Antibody recognition of a charged helical surface on UPF0237 protein DIY07_08390

A surface rich in charged side chains is well served by water, and a binder must repay whatever hydration it strips away. This site on UPF0237 protein DIY07_08390 posed that problem. It was mostly helical, with acidic and basic residues crowded around a little nonpolar surface. A series of antibody Fv mutants was ranked against it. Nothing here was measured: the structures were computed, and every binding outcome was inferred from them.

Target sequence: MKAIITVVGKDSKGIVAGVSGKIAELGLNIDDISQTVLDDYFTMMTVVSSEDKKDFTVLRQELDVFGEKRGIKINIQSTAIFDAMHNL

Starting Fv: VH: QVELVQSGAEVKKPGESLKISCKGSGYNFSSSFIGWVRQAPGKGLEWMGEIYVSKSHTEYSPSFQGQVTISADKSISTAYLQWSSLKASDTAMYYCARHRPELKAYAYWGQGTLVTVSS VL: DIALTQPASVSGSPGQSITISCTGTSSDGEGDEYVSWYQQHPGKAPKLMIYEYDKRPSGVSNRFSGSKSGNTASLTISGLQAEDEADYYCSSLDLSSNRTVFGGGTKLTVL

Co-folded model of the target and the binder:
């Protein structure tokens, strides 16, 4: 399983450490990470993977709750849709 | 103006069920984290758990896991605390509170619901 | 699992300063904990006085201040007034678990 996690917020304090810890708690490996400050916004894109099959509804809910509690926006998107489109 | 209005005082007997409510103002209630806090007579505050209303996602204190149910109905902006079988030791004041993410604290509190459980 | 320890009571005279301790908070370098202080008058709901260790919400007097050193958070009330007589609670939020705990509370008496 492979996915992209995106984070957007105005406060970068502790976001990388917190999100990385949550990703590990969800049983995901961090394969690559990119972050930048664009204008006054902190943005982060993380490629994650797992050998296990994961329920994206559960992952999305867990990340949504975690982000909302911190006042940041976290999304997760499976890369499988792009693989399906490529096989057309 | 953020307000949390709780249901009225309850007098119950041991073994009875009870569901108390916390109604929030405003349509943004669904994006809220609503916590429940117990205070036994003459005692301190005890965090019981909270719910993220939008997803019905709950977190419980280990001390209260399995003892109560926290739920919400976002269509009527209401969170609930529920017992299936009350005990005399459940006699307490129960507060709901709304978390503010930018403060990382409970900034808005309901007026409390007194629950009395006696034979 | 974290227990927060507060003194059961403290007292002071009008105009003095008092400090209430809250021990058992995370040490420096333990990421995601945030400490708050609440005031509770008899028969009333708690009121947020301090958040993030040392910050005041709008409408809270600057006589209330907070600090942290090691695993101890402190609330200081300067220029003590009769209306400060209340119970005071620290709380700790761990954002990694989304769990909150309260300290046992401290009764402040103004003599």
């Amino acid at each position: 399983m492979k996915a992209i996690i995106t984070v957007v917020g105005k406060d970068s304090k502790g976001i990388v450490a917190g999100v990385s810890g949550k990703i590990a708690e969800l049983g995901l490996n961090i394969d690559d990470i990119s972050q930048t400050v664009l204008d006054d916004y902190f943005t982060m894109m993380t490629v994650v993977s797992s050998e296990d099959k994961k329920d994206f509804t559960v992952l999305r809910q867990e990340l949504d709750v975690f982000g909302e509690k911190r006042g940041i926006k976290i999304n997760i998107q499976s890369t499988a849709i792009f693989d399906a489109m490529h096989n057309l | 103006q953020v307000e949390l209005v709780q249901s009225g005082a309850e007098v119950k007997k041991p073994g009875e069920s009870l569901k108390i409510s916390c109604k929030g103002s405003g349509y943004n209630f669904s994006s809220s984290f609503i916590g429940w806090v117990r205070q036994a007579p003459g005692k301190g505050l005890e965090w019981m758990g909270e719910i993220y209303v939008s997803k019905s996602h709950t977190e419980y204190s280990p001390s209260f896991q399995g003892q109560v149910t926290i739920s919400a109905d976002k269509s009527i902006s209401t969170a609930y605390l529920q017992w299936s079988s009350l005990k005399a030791s459940d006699t307490a004041m129960y507060y709901c509170a709304r978390h503010r993410p930018e403060l990382k604290a409970y900034a808005y509190w309901g007026q409390g619901t007194l629950v009395t459980v006696s034979s | 699992d974290i227990a927060l320890t507060q003194p059961a009571s403290v007292s002071g005279s009008p105009g003095q300063s008092i400090t209430i301790s809250c021990t058992g908070t995370s040490s420096d370098g333990e990421g995601d904990e945030y400490v708050s202080w609440y005031q509770q008058h008899p028969g009333k709901a708690p009121k947020l006085m301090i958040y993030e260790y040392d910050k005041r919400p709008s409408g809270v007097s600057n006589r209330f201040s907070g600090s942290k050193s090691g695993n101890t958070a402190s609330l200081t009330i300067s220029g003590l007034q009769a209306e400060d007589e209340a119970d005071y609670y620290c709380s700790s939020l761990d954002l990694s678990s989304n769990r909150t705990v309260f300290g046992g509370g401290t009764k402040l008496t103004v003599l």

Numbering is sequential along each chain and follows no antibody scheme. HC and LC mark the binder's heavy and light chains, and residues without either prefix belong to the target.

In the starting model, HC F33, HC Y52 and HC H57 gathered around target V65. HC E50 formed a salt bridge with K69, which also touched HC F33, HC H99, LC L93 and LC L95, while LC D32 paired with R70. Each mutant was made from and compared with the baseline, the best design up to that point.

1. HC P101->K, in CDR-H3, had a neutral predicted effect and was not kept. Proline had only grazed the target from E68 to G71, whereas lysine formed a salt bridge with E68. Hydrogen bonds also appeared from the HC K55 backbone to Q61 and from HC H57 to E62. These polar gains may have done little more than repay the cost of shedding water.

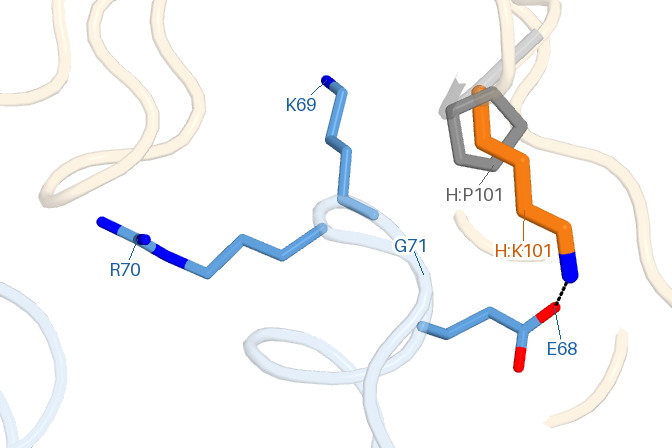
HC P101->K beside target E68, K69, R70 and G71, with the old side chain gray, the new one orange and target residues blue. The close-ups each come from a single predicted structure, whose polar contacts are dashed; only those that persist from model to model count as bonds in the text.

2. HC F33->Y, in CDR-H1, made the Fv less likely to bind, by the model, and the baseline stood. Phenylalanine had rested against V65, E68 and K69. The mutant could not be placed reliably on the target, so its contacts were unknown. The added hydroxyl perhaps lacked room or a hydrogen-bonding partner.

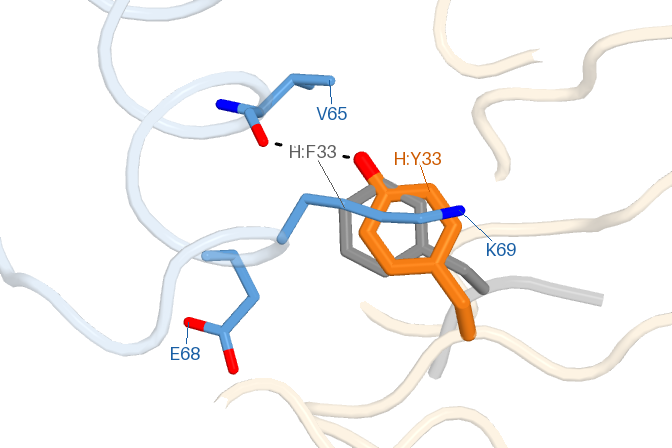
HC F33->Y with target V65, E68 and K69.

3. For HC Y52->R, in CDR-H2, the predicted effect was negative, and tyrosine stayed. Its ring had lain across D64, V65 and E68. Although arginine could in principle pair with either acid, no dependable binding geometry emerged. A flexible, charged side chain may have been a poor cover for nonpolar V65.

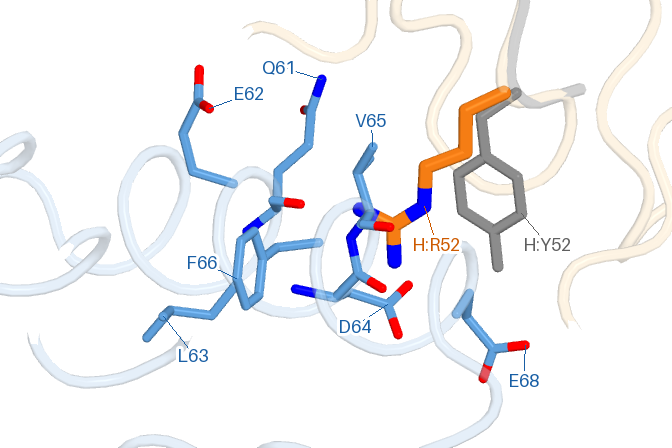
HC Y52->R laid onto the earlier design's pose, with target residues including D64, V65 and E68.

4. HC Y52->V placed a small nonpolar residue at the same position. This mutant was also less likely to bind, by the model, and was set aside. Its placement was again uncertain, but short, branched valine plausibly could not reach the surface that tyrosine had covered.

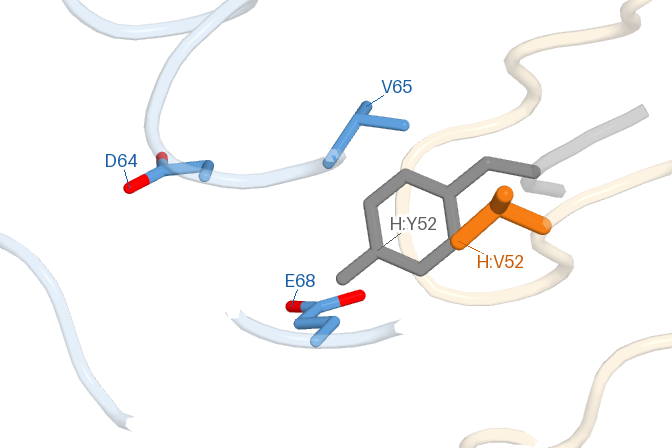
HC Y52->V with target D64, V65 and E68.

5. HC H99->Y, in CDR-H3, had a large positive predicted effect and gave the new baseline. Histidine had simply leaned on K69. Tyrosine kept that packing and added a hydrogen bond to the K69 backbone, probably through its longer reach. The pose shifted as well: HC E50 packed against K69, HC K55 paired with D64, and HC H57 hydrogen-bonded to E62. The salt bridge from LC D32 to R70 and the contact of LC L95 with K69 were lost. The benefit may have come from both the new backbone bond and this reseating.

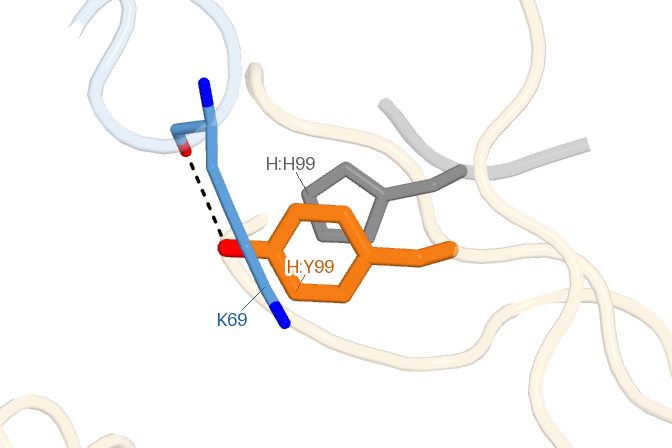
HC H99->Y with target K69.

6. LC D94->N, in CDR-L3, left predicted binding about the same and was not adopted. The aspartate residue had hydrogen-bonded to R70 through its backbone, while asparagine made no lasting target contact. A shift in pose restored the LC contacts lost in the preceding mutant but gave up those gained by HC E50, HC K55 and HC H57. The exchange appeared to be roughly even.

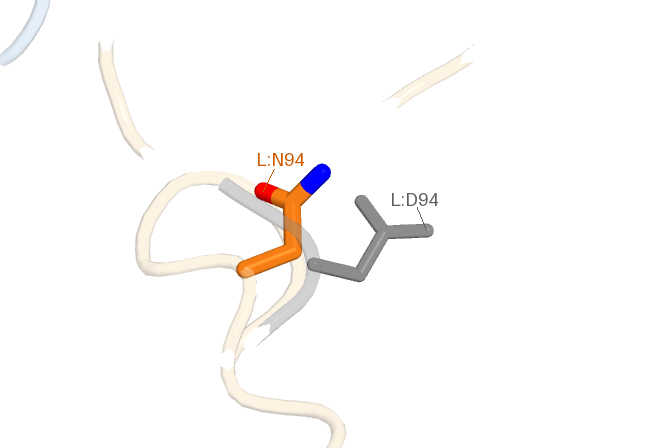
LC D94->N, with the old binder laid onto the new pose.

7. With HC H57->Y, in CDR-H2, the Fv was more likely to bind, by the model, and the mutation was carried forward. Both rings packed against Q61, E62 and V65 and hydrogen-bonded to E62, so local contacts did not explain the gain. Farther away, LC L95 met A17 and G18, and the LC S97 backbone bonded to R70. HC E59 no longer sat near the like charge of E62, although LC N98 lost touch with F66. These indirect adjustments may have supplied the advantage.

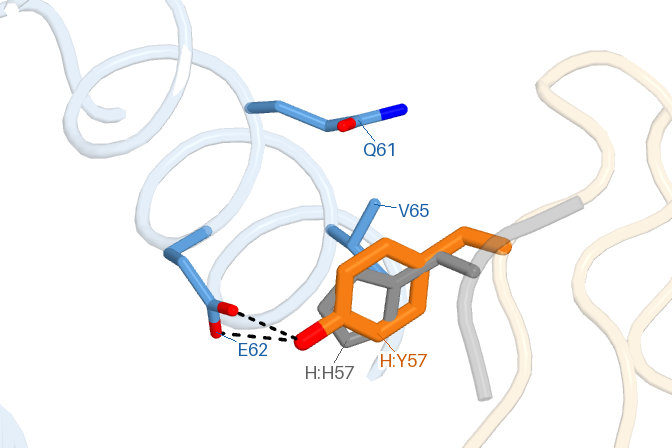
HC H57->Y with target Q61, E62 and V65.

8. The predicted effect of HC K104->Y, in CDR-H3, was negative, so lysine remained. It had formed a salt bridge with D11, whereas tyrosine merely brushed K69 and R70. The pairing of HC K55 with D64 also disappeared, as did the contacts of LC L93 and LC D94 with R70. A useful charge pair had apparently been traded for a ring with little to rest on.

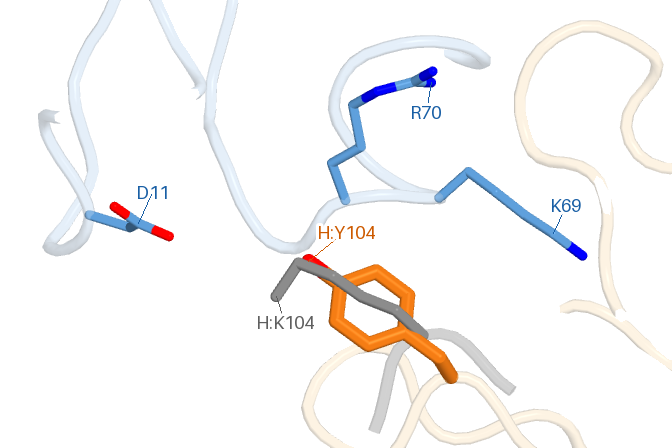
HC K104->Y with target D11, K69 and R70.

9. LC D94->W was about as likely to bind as the baseline, by the model, and was not retained. The backbone hydrogen bond to R70 survived, and LC S96 gained one to the G18 backbone. The large indole found no packing of its own on the target, which suggested that bulk here was tolerated but unproductive.

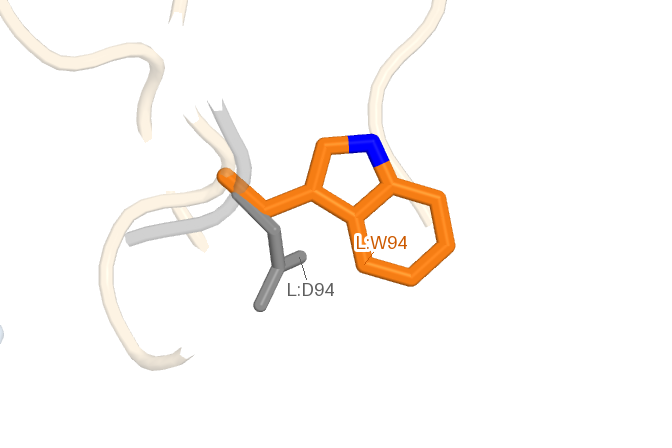
LC D94->W, with no target residue near enough to be drawn.

10. LC D94->G removed that side chain altogether. The predicted effect was positive, and this mutant became the baseline. Glycine preserved the backbone bond to R70, and LC S96 bonded to the G18 backbone. Packing was lost between HC E50 and K69, LC L93 and R70, and LC L95 and A17. Tryptophan had brought the same G18 bond without benefit, and both it and asparagine had removed the charge, so neither change seemed sufficient. Glycine's conformational freedom may instead have let the loop settle with less strain.

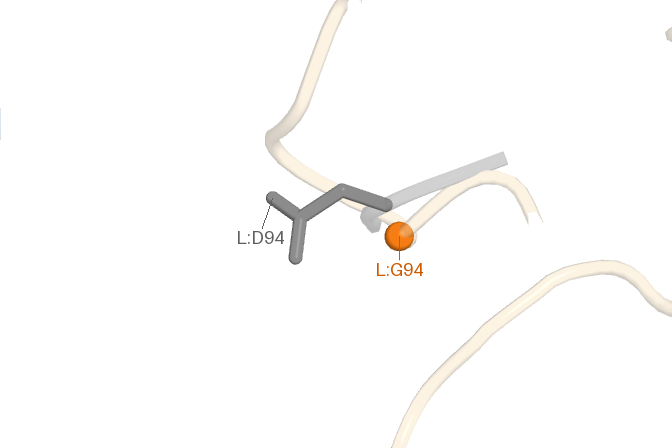
LC D94->G, with no target residue near enough to be drawn.

11. HC E50->Q, in CDR-H2, made the Fv far less likely to bind, by the model, and was rejected. Glutamine still hydrogen-bonded to K69 and packed against it, but the salt bridge was gone. LC N98 gained contacts with F66 and K69, while LC S96 lost its bond to G18. Because glutamine and glutamate are nearly alike in shape, the size of the loss pointed to the negative charge as the important feature.

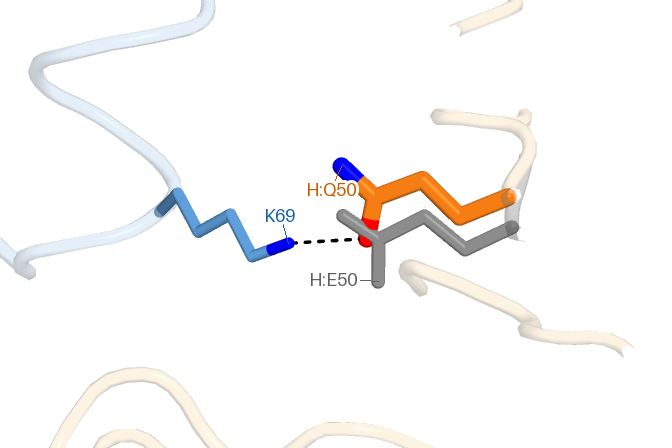
HC E50->Q with target K69.

12. HC Y57->H restored the starting residue with no clear predicted effect, and the baseline kept tyrosine. Histidine made the same contacts with Q61, E62 and V65. Elsewhere, HC E50, HC K55 and LC L95 gained contacts, while HC P101 withdrew from E68 and K69 and LC Y34 lost a hydrogen bond to the K13 backbone. Tyrosine's earlier advantage was not evident alongside LC G94, so it may have depended on the rest of the interface.

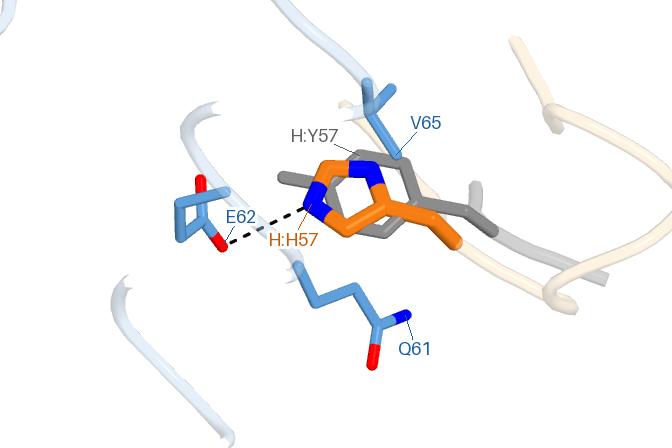
HC Y57->H with target Q61, E62 and V65.

13. HC F33->K had a negative predicted effect and was discarded. Lysine lay against E68 and formed a salt bridge with it, but abandoned the ring's packing on V65 and K69. HC E50, HC Y52 and HC K55 picked up contacts with K69 or E68, while HC Y57 lost its hold on Q61 and E62. Together with the tyrosine result at this position, this suggested a preference for a wholly nonpolar ring.

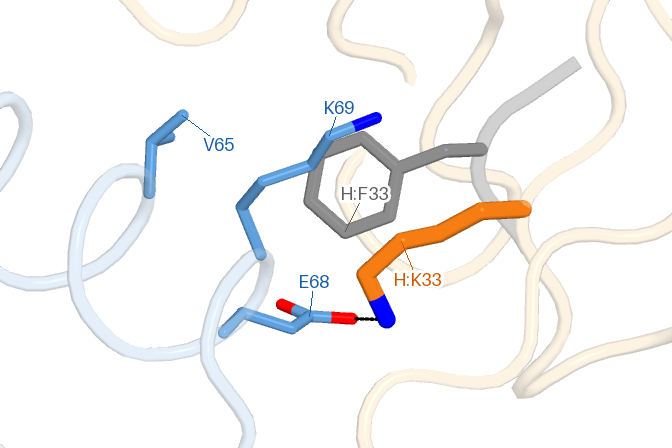
HC F33->K with target V65, E68 and K69.

14. For HC Y52->L the predicted effect was neutral, and the baseline was unchanged. Tyrosine had touched V65 and E68. Leucine kept only V65, and HC K55 formed a salt bridge with E68. Nonpolar contact of sufficient reach therefore seemed to matter more than aromaticity, although arginine and valine had been tried on an earlier baseline.

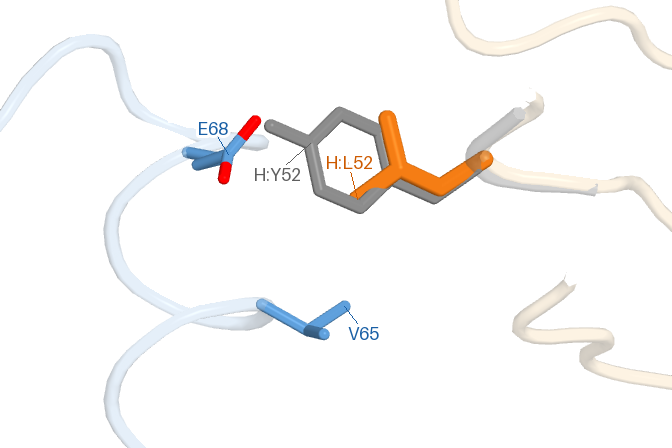
HC Y52->L with target V65 and E68.

15. HC P101->E left the Fv less likely to bind, by the model, and proline was kept. In this baseline proline sat against E68, K69 and R70, whereas glutamate brought its negative charge close to that of E68. LC L93 gained contact with R70, LC L95 moved from G14 to A17 and G18, and LC Y34 lost its bond to K13. Repulsion was a likely cause, consistent with the earlier tolerance of lysine here.

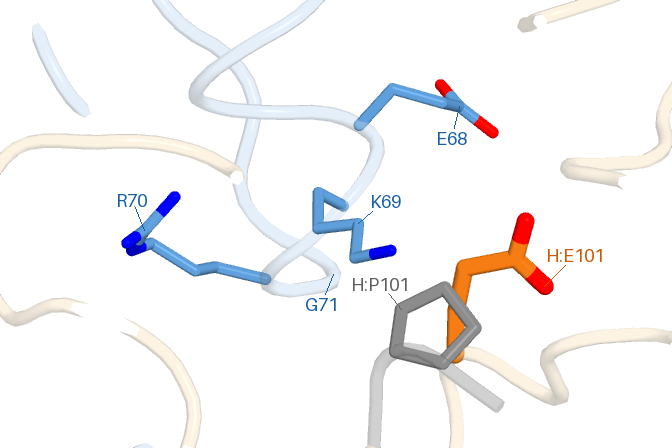
HC P101->E with target E68, K69, R70 and G71.

The best design of the series carried HC H99->Y, HC H57->Y and LC D94->G. By the model it was far more likely to bind than the starting Fv, and its interface was predicted with moderate confidence.

Final Fv: VH: QVELVQSGAEVKKPGESLKISCKGSGYNFSSSFIGWVRQAPGKGLEWMGEIYVSKSYTEYSPSFQGQVTISADKSISTAYLQWSSLKASDTAMYYCARYRPELKAYAYWGQGTLVTVSS VL: DIALTQPASVSGSPGQSITISCTGTSSDGEGDEYVSWYQQHPGKAPKLMIYEYDKRPSGVSNRFSGSKSGNTASLTISGLQAEDEADYYCSSLGLSSNRTVFGGGTKLTVL

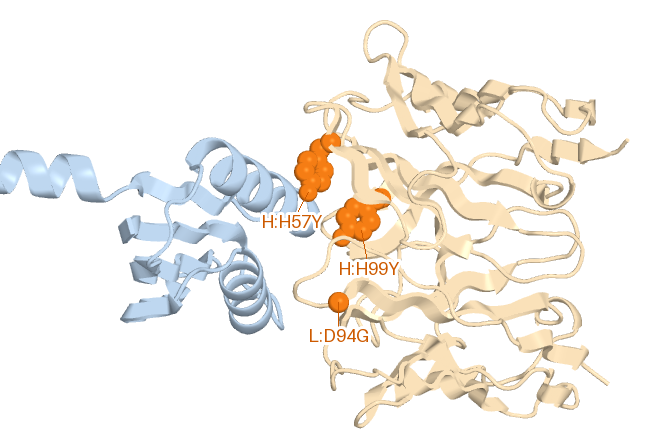
The whole final complex, with the target pale blue, the binder pale orange and side chains that differ from the start as orange spheres.

The predictions favored a binder organized around target K69, with a carboxylate at HC 50 to meet its charge and a tyrosine at HC 99 to reach its backbone. Around V65 they favored phenylalanine at HC 33, tyrosine or leucine at HC 52, and tyrosine at HC 57, where histidine did about as well in one setting. Lysine was preferred to tyrosine at HC 104, and proline or lysine suited HC 101. CDR-L3 held R70 largely through backbone hydrogen bonds and fared best with glycine at LC 94.

Above all, the predictions disfavored neutralizing HC E50. They also argued against an acid at HC 101 beside E68, tyrosine or lysine at HC 33, and arginine or valine at HC 52. Despite the many charges on this surface, no mutant that added a salt bridge to E68 improved predicted binding.